Researcher: Which surface of this Mycoplasmopsis thioredoxin does the nanobody cover?

Modeller: The tryptophan and prolines around its redox-active cysteine motif, along with neighbouring loops. Every structure and effect here is a model's prediction, plausible but untested by experiment.

Researcher: The target is: MFQEINTDEFKQNVLPNNKGKFILVFHALWCPPCRQFKNPLTELAEKDGVQVYRINVDENPSLAAEYRVSSIPAWFIYNNGEVAYNGGGYLPYEEIKKVFDSVK

The starting nanobody, numbered sequentially rather than by an antibody scheme, is: QVQLQESGGGLVQAGGSLRVSCAASGRTSSIDVTAWFRQAPGKEREFLAAMYRDGTTVYGDSVRGRFTISRDYAKNSVDLQLDGLRPEDTAVYYCAAIILTGRGGQYRFTSYWGQGTQVTVSS

The two are predicted to dock like this:
């Protein structure tokens, strides 16, 4: 499932309750590669059942700062409640799928 | 080094309209995106609208249909027309100039912000 969420939703609902593997993505509406990246991420969510959460950095500046996001898109693969992979930039579907599947 | 100057804020009755303007100076040719945000007391910044260098526009969901971003070539400014104003639109309105650096599907960004202009909507 692909969901746009805010800081409170992430900290109060997602992070405490999702101990599986998911991807957290930081983006902005004005960011062209972020807009492009939505398609591969949607594909990952729909075809592979991956939980994809997206955070807008302009509307959630404190969370973006906490993750030290200085370039976008920025993305983090969580496993078992912890960041297991720190990535960045646009990847096509096949490439983001390979990275996601490699996280154990 | 980009400096931004917002203007056009003020007090307006509910249902009224206001136009806020963002004038940029300094290295303005490097600006890739000019965007409008607002911030009410105790809340996070809220994205309202953005204008790309090529004239493409993007709007936030909360203001769709009520606010319009445009470029004023005579004033060399990026303006936000605020229509159908409500008391909950009361906030400081900020413009930002965003310079993108990088390539290959990822951009670093640097934002320059104005000091803001107060918009107050009375009931």
């Amino acid at each position: 499932m692909f969901q746009e969420i805010n800081t409170d939703e992430f900290k109060q609902n997602v992070l405490p309750n999702n101990k599986g593997k998911f991807i957290l993505v930081f983006h902005a509406l004005w960011c062209p590669p972020c807009r492009q990246f939505k398609n591969p991420l949607t594909e990952l969510a729909e075809k592979d059942g991956v939980q994809v959460y997206r955070i807008n950095v302009d509307e959630n500046p404190s969370l973006a700062a906490e993750y030290r996001v200085s370039s976008i898109p920025a993305w983090f693969i969580y496993n078992n409640g912890e960041v297991a992979y720190n990535g960045g930039g646009y990847l096509p579907y096949e490439e983001i799928k390979k990275v996601f599947d490699s996280v154990k | 080094q980009v400096q931004l100057q917002e203007s056009g804020g003020g007090l307006v009755q509910a249902g009224g309209s206001l136009r806020v303007s963002c004038a940029a100076s300094g290295r303005t040719s490097s600006i890739d995106v000019t965007a409008w945000f607002r911030q009410a007391p105790g809340k996070e910044r809220e994205f309202l609208a953005a204008m790309y260098r090529d004239g493409t526009t993007v709007y936030g969901d909360s203001v769709r249909g009520r606010f319009t971003i445009s470029r004023d070539y005579a004033k060399n400014s990026v303006d936000l027309q605020l229509d159908g104003l409500r008391p909950e639109d009361t906030a400081v309105y900020y413009c930002a100039a965003i310079i993108l650096t990088g390539r290959g599907g990822q951009y670093r960004f640097t934002s320059y912000w104005g000091q803001g202009t107060q918009v107050t909507v009375s009931s």

The first mutant combines p.Ala50Gly, p.Tyr52Ser, p.Gln106Arg and p.Tyr107Pro. On the target, Ala50 grazes Trp30, Tyr52 hydrogen-bonds to the Leu29 and Trp30 backbone, Gln106 bonds to Ser71 and Pro73, and Tyr107 pairs backbones with Ile72. Is it worth synthesizing for tighter binding?

Modeller: No, it is predicted to bind worse, and no reliable pose emerges. Proline cannot donate a backbone hydrogen bond and serine lacks tyrosine's ring, but any of the mutations could be responsible.

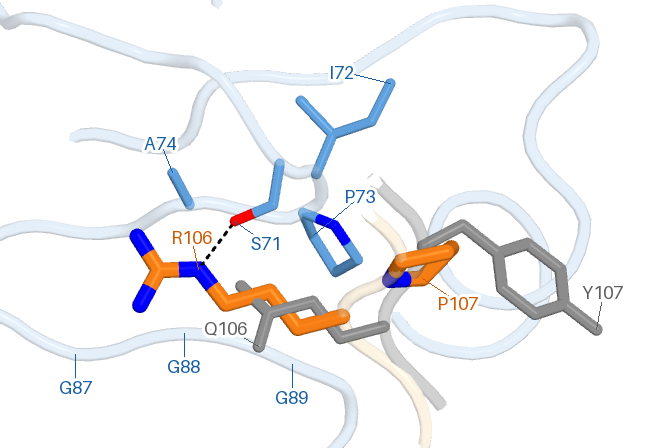
Mutations p.Gln106Arg and p.Tyr107Pro near target Ser71, Ile72 and Pro73, with old side chains gray, new ones orange and target residues blue. Each close-up shows one of several predicted models, with close polar atoms joined by dashes; a bond that most other predictions lack is treated as absent in the text.

Researcher: Thr56 in CDR2 has no stable target contact. Is binding worse or better with p.Thr56Gly?

Modeller: Better, as modelled, so this becomes the parent, the best design so far. Gly56 makes no stable contact either, but binder Arg45 gains a bond to the target's Asp58 backbone, while Tyr107 leaves target Pro32. Glycine may let the loop settle differently.

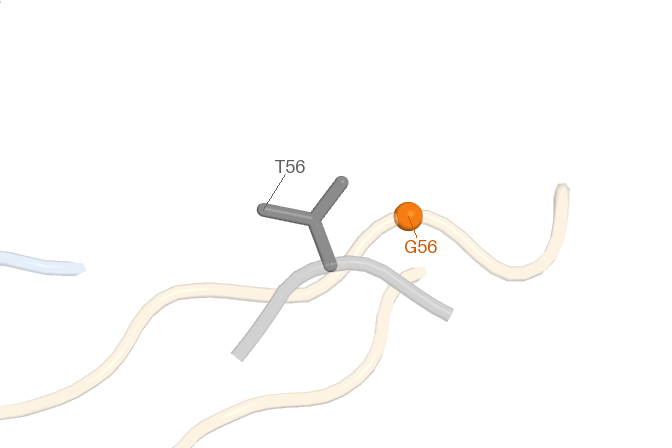
Mutation p.Thr56Gly, with no target residue close enough to draw.

Researcher: Phe109 in CDR3 rests against target Trp30, Val57 and Ile72 and pairs backbones with Ser70. Your verdict on p.Phe109Tyr?

Modeller: A predicted help, and it is kept. Tyrosine preserves the ring and the same contacts, which leaves the gain unexplained.

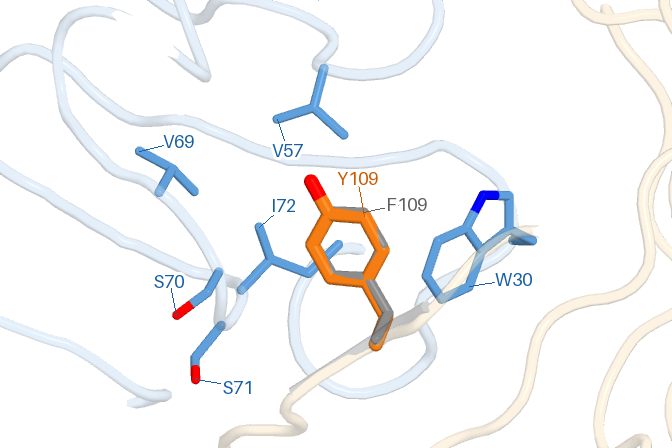
Mutation p.Phe109Tyr among target Trp30, Val57, Ser70 and Ile72.

Researcher: Ala50 skims target Trp30, Arg108 skims Ser70 and Ser71, and Tyr109 lies between Trp30 and Ile72. Is p.Ala50Phe with p.Arg108Gln and p.Tyr109Gln worth making?

Modeller: No, it is expected to bind far worse, with no dependable pose. Putting a polar amide in that largely hydrophobic site is one suspect.

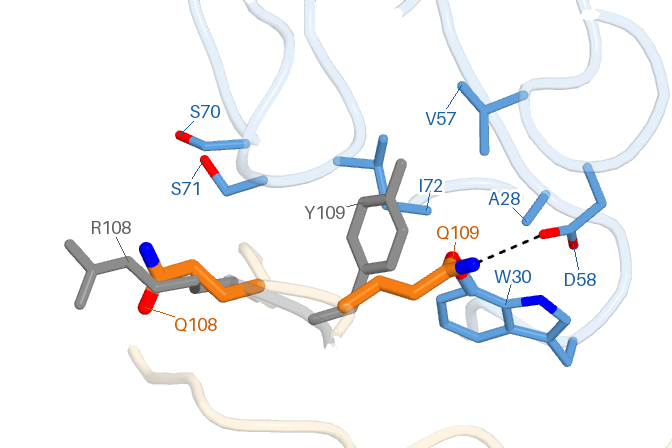
Mutations p.Tyr109Gln and p.Arg108Gln near target Trp30, Ser70, Ser71 and Ile72.

Researcher: Tyr52, Ile98 and Tyr109 all touch target Trp30, and Val58 only brushes it. Worse or better with p.Tyr52His, p.Val58Pro, p.Ile98Met and p.Tyr109Phe?

Modeller: Much worse, by prediction. His52 lacks the bond to the target's Trp30 backbone, and Phe109 loses Val57 and Ser70. Phenylalanine held both earlier, so the other mutations may be shifting the pose.

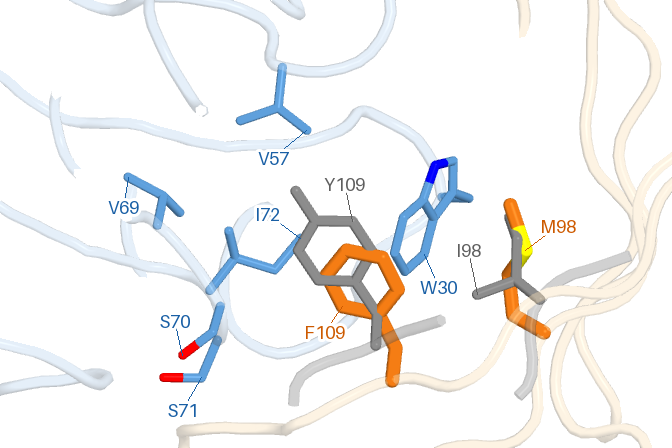
Mutations p.Tyr109Phe and p.Ile98Met near target Trp30, Val57 and Ile72.

Researcher: What about p.Thr101Val, p.Gln106Met, p.Arg108Ile and p.Tyr109Ala? Thr101 has no lasting contact, Gln106 bonds to the target's Pro73 backbone, Arg108 grazes Ser71, and Tyr109 sits against Trp30.

Modeller: A large predicted hindrance, without a credible pose. Alanine would leave the ring's space empty, and methionine cannot replace glutamine's hydrogen bond, though neither is isolated here.

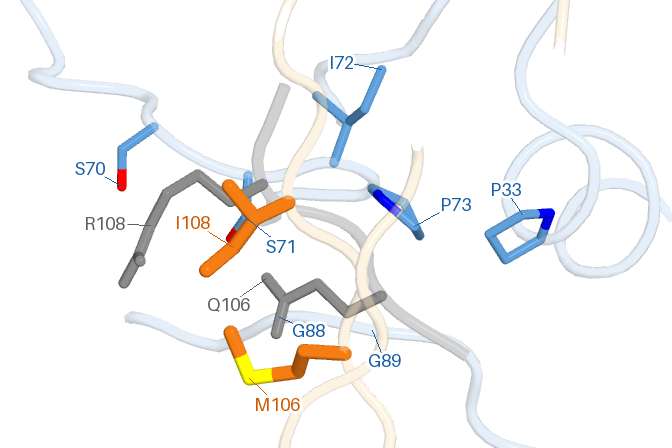
Mutations p.Gln106Met and p.Arg108Ile near target Ser70, Ser71 and Pro73.

Researcher: Besides that bond, Gln106 lies against target Ser71, Ile72, Gly88 and Gly89. Is p.Gln106Tyr worth synthesizing?

Modeller: No, predicted binding is worse. The ring keeps most of the packing but loses target Ile72 and the Pro73 bond, which probably matters in this parent.

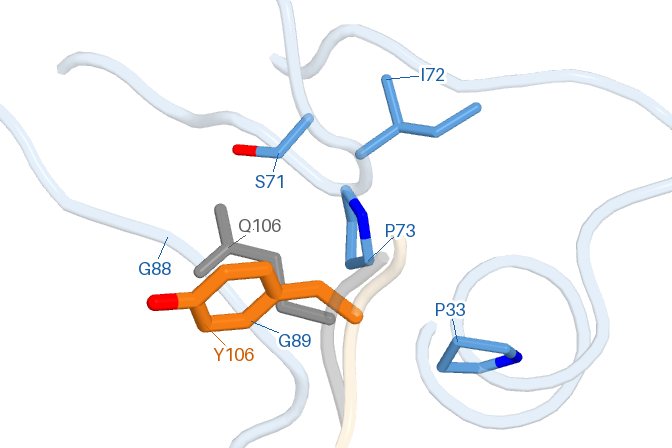
Mutation p.Gln106Tyr beside target Ser71, Pro73, Gly88 and Gly89.

Researcher: Val33 in CDR1 and Leu100 in CDR3 touch target Trp30, while Arg108 hardly reaches Ser71. Worse or better with p.Val33Ile, p.Leu100Val and p.Arg108Asp?

Modeller: Predicted better, and all three carry forward. Ile33 stays on target Trp30, Val100 withdraws, and Asp108 hydrogen-bonds to Ser71, whose hydroxyl suits a carboxylate. Binder Tyr52 gains a bond to target Arg35, while Gln106 loses its Pro73 bond and its packing on the glycines. The credit cannot be divided.

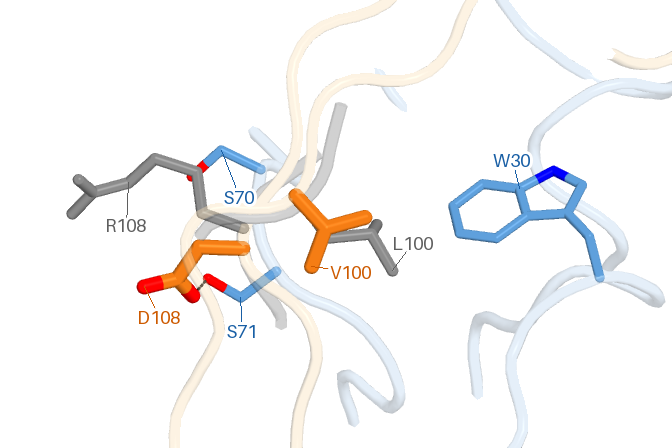
Mutations p.Arg108Asp and p.Leu100Val near target Trp30, Ser70 and Ser71.

Researcher: Gln106 now only skims the target around Ser71, Pro73 and Gly89. Your verdict on p.Gln106Tyr in this parent?

Modeller: A predicted help, so it stays. Tyrosine also touches only lightly, so contacts do not explain the gain. The reversal may arise because glutamine no longer has a bond to forfeit.

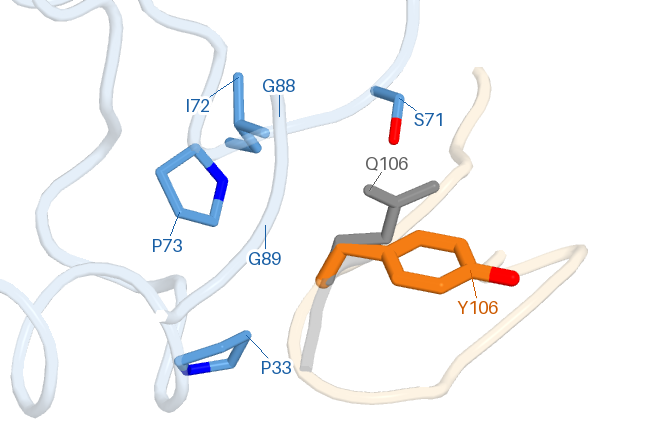
Mutation p.Gln106Tyr near target Pro33, Ser71, Pro73 and Gly89.

Researcher: Ile33 touches target Trp30, Tyr106 grazes Gly89, and Asp108 bonds to Ser71. Should I make p.Ile33Val with p.Tyr106Ile and p.Asp108His?

Modeller: No, it is expected to bind far worse. Ile106 packs more closely, but His108 meets target Ser71 without a hydrogen bond, and binder Phe47 leaves Trp30. Those losses may outweigh the added packing.

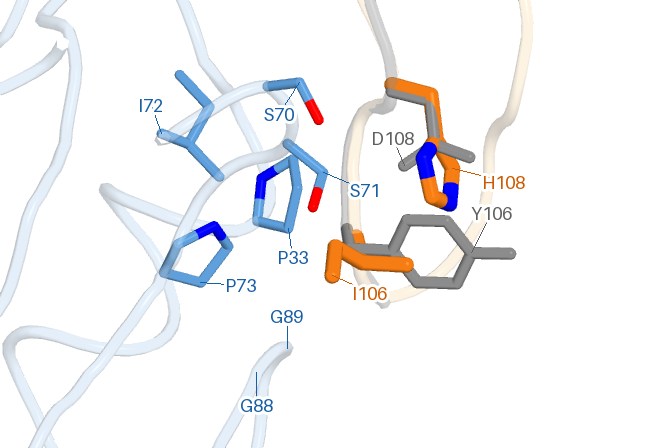
Mutations p.Tyr106Ile and p.Asp108His near target Ser71, Gly88 and Gly89.

Researcher: On the target, Ala50 brushes Trp30, Tyr52 bonds to Trp30 and Arg35, Gly105 pairs backbones with Tyr90, and Asp108 bonds to Ser71. Worse or better with p.Ala50Phe, p.Tyr52Arg, p.Gly105Tyr and p.Asp108Asn?

Modeller: Worse, in the model. Phe50 gains packing on target Leu29 and Trp30, and Tyr105 on Tyr90, but Asn108 loses the Ser71 bond and Arg52 disengages. Repulsion from target Arg35 could contribute.

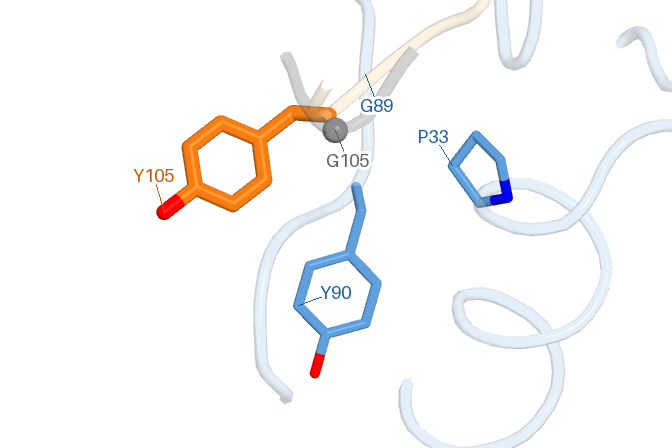
Mutation p.Gly105Tyr near target Pro33, Gly89 and Tyr90.

Researcher: Tyr109 contacts target Trp30, Ser70 and Ile72. Is p.Tyr109Leu a help, a hindrance or neither?

Modeller: A large predicted hindrance. Leucine keeps those contacts and the backbone bond, even adding target Val69 and Ser71, although binder Arg45 loses its bond to target Asp58. The site seems to need a flat aromatic ring, beyond mere hydrophobicity.

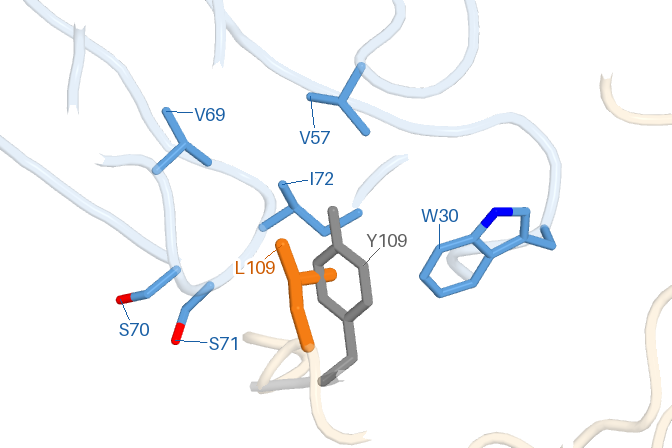
Mutation p.Tyr109Leu among target Trp30, Val69, Ser70 and Ile72.

Researcher: Tyr106 skims target Gly89, Tyr107 covers Trp30, Pro32 and Pro33, and Tyr109 meets Trp30 and Ile72. Is p.Tyr106Leu with p.Tyr107Trp and p.Tyr109Gly worth making?

Modeller: No, predicted binding is far worse. Trp107 adds a backbone bond to target Ser71 but leaves both prolines, and Gly109 scarcely touches anything. The missing ring is a likely contributor.

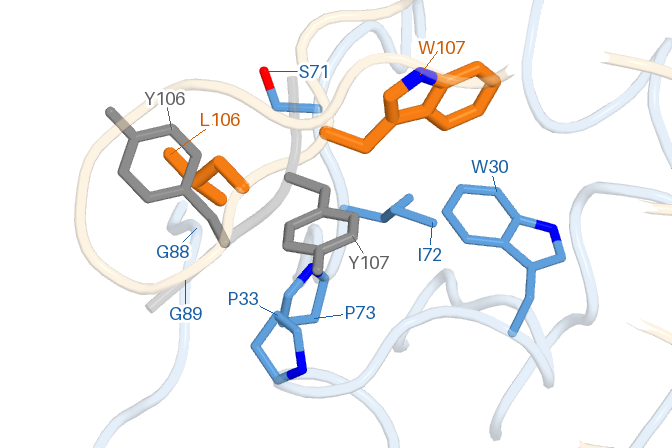
Mutations p.Tyr107Trp and p.Tyr106Leu near target Trp30, Pro33, Ser71 and Ile72.

Researcher: Val58 grazes target Leu29 and Arg35, Ile98 touches Trp30, Gly104 has no steady partner, and Tyr107 covers the prolines. Worse or better with p.Val58Thr, p.Ile98Phe, p.Gly104Tyr and p.Tyr107Ile?

Modeller: Predicted better, making this the parent. Thr58 brings a hydroxyl that bonds to target Arg35, Phe98 rests on Trp30, and Tyr104 reaches Tyr90 and Pro92. Ile107 fits against target Trp30, Cys31 and Pro33, retaining the Ile72 backbone bond. Together these plausibly offset the lost bonds from binder Arg45 and Asp108.

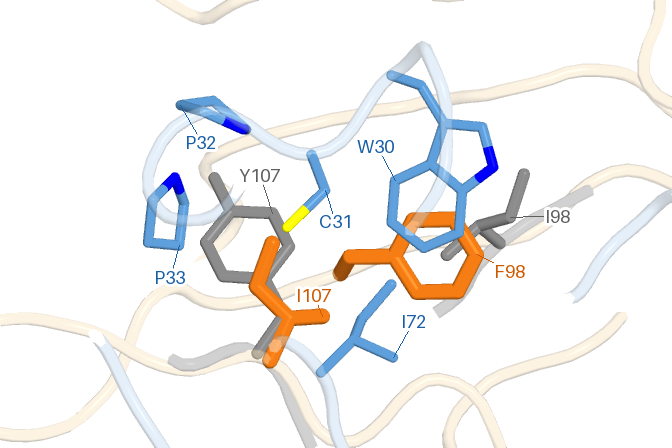
Mutations p.Tyr107Ile and p.Ile98Phe near target Trp30, Cys31, Pro33 and Ile72.

Researcher: Tyr109 now touches target Trp30, Val57 and Val69 through Ile72, bonding to the Val69 and Ser70 backbone. Your verdict on p.Tyr109Gly alone?

Modeller: A major predicted hindrance. Glycine just brushes target Ser70 and Ser71, and binder Thr110 also loses hold of Ser70. The ring apparently anchors this stretch of CDR3.

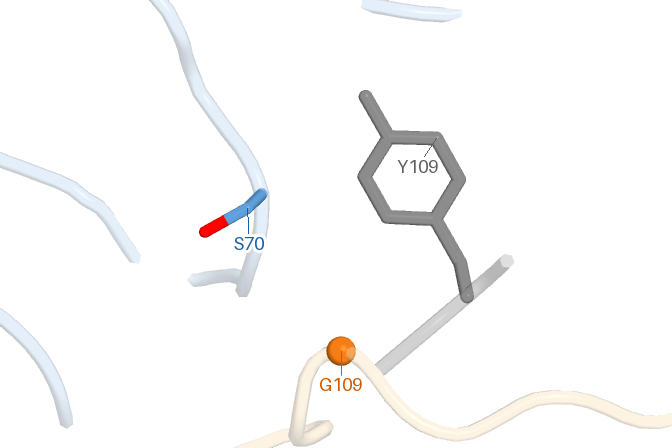
Mutation p.Tyr109Gly near target Ser70, with the old binder laid onto the new pose.

Researcher: Tyr106 lightly touches target Pro33, Ser71 through Pro73, and Gly89. Is p.Tyr106Asp worth synthesizing?

Modeller: Probably not; predicted binding is about unchanged, so the parent stands. Aspartate bonds to target Ser71, perhaps balancing the loss of binder Phe47's contact with target Asp58 and Val100's with Pro33.

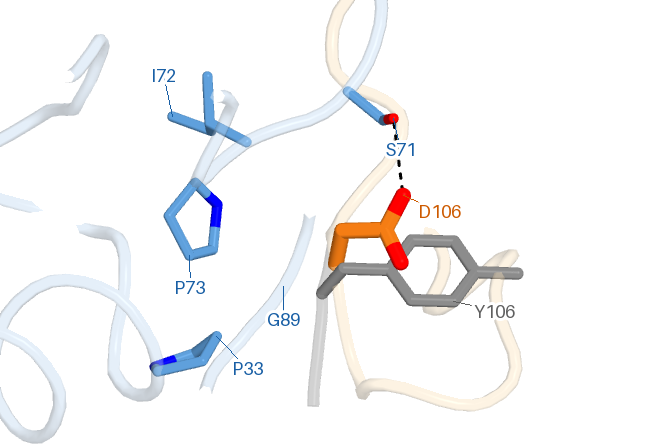
Mutation p.Tyr106Asp near target Pro33, Ser71 and Pro73.

Researcher: Which design is best overall?

Modeller: The current parent, which has a confidently modelled interface and is predicted to bind far better than the start: QVQLQESGGGLVQAGGSLRVSCAASGRTSSIDITAWFRQAPGKEREFLAAMYRDGGTTYGDSVRGRFTISRDYAKNSVDLQLDGLRPEDTAVYYCAAFIVTGRYGYIDYTSYWGQGTQVTVSS

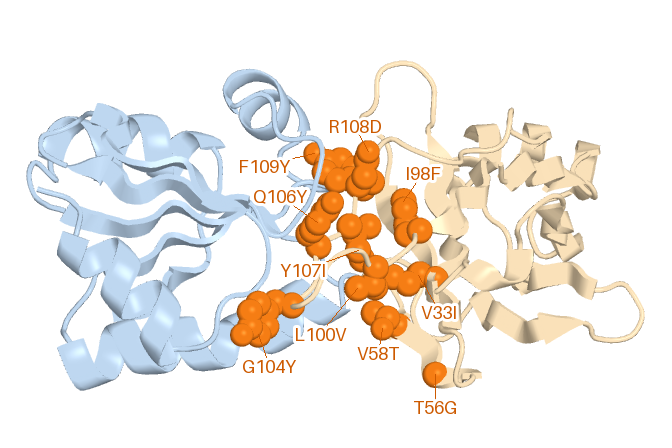
The final complex, with the target pale blue, the binder pale orange and side chains that differ from the start as orange spheres.

Researcher: What does this target want from a binder?

Modeller: The predictions favor surrounding target Trp30 with hydrophobic and aromatic side chains, here Ile33, Phe47, Tyr52, Phe98, Ile107 and Tyr109. The clearest preference is an aromatic ring at binder position 109, ideally tyrosine. Binder residues 105, 107 and 109 also pair backbones with target Tyr90, Ile72 and Ser70. At the edges, Thr58 offers a hydroxyl to target Arg35 and Tyr104 a ring to Tyr90 and Pro92, though their individual value is unknown. The best choice at binder position 106 depends on the rest of the design.

The predictions argue against leucine or glycine at binder position 109. Less certainly, since these changes come only in combinations, they disfavor replacing Tyr52 or putting proline at 107.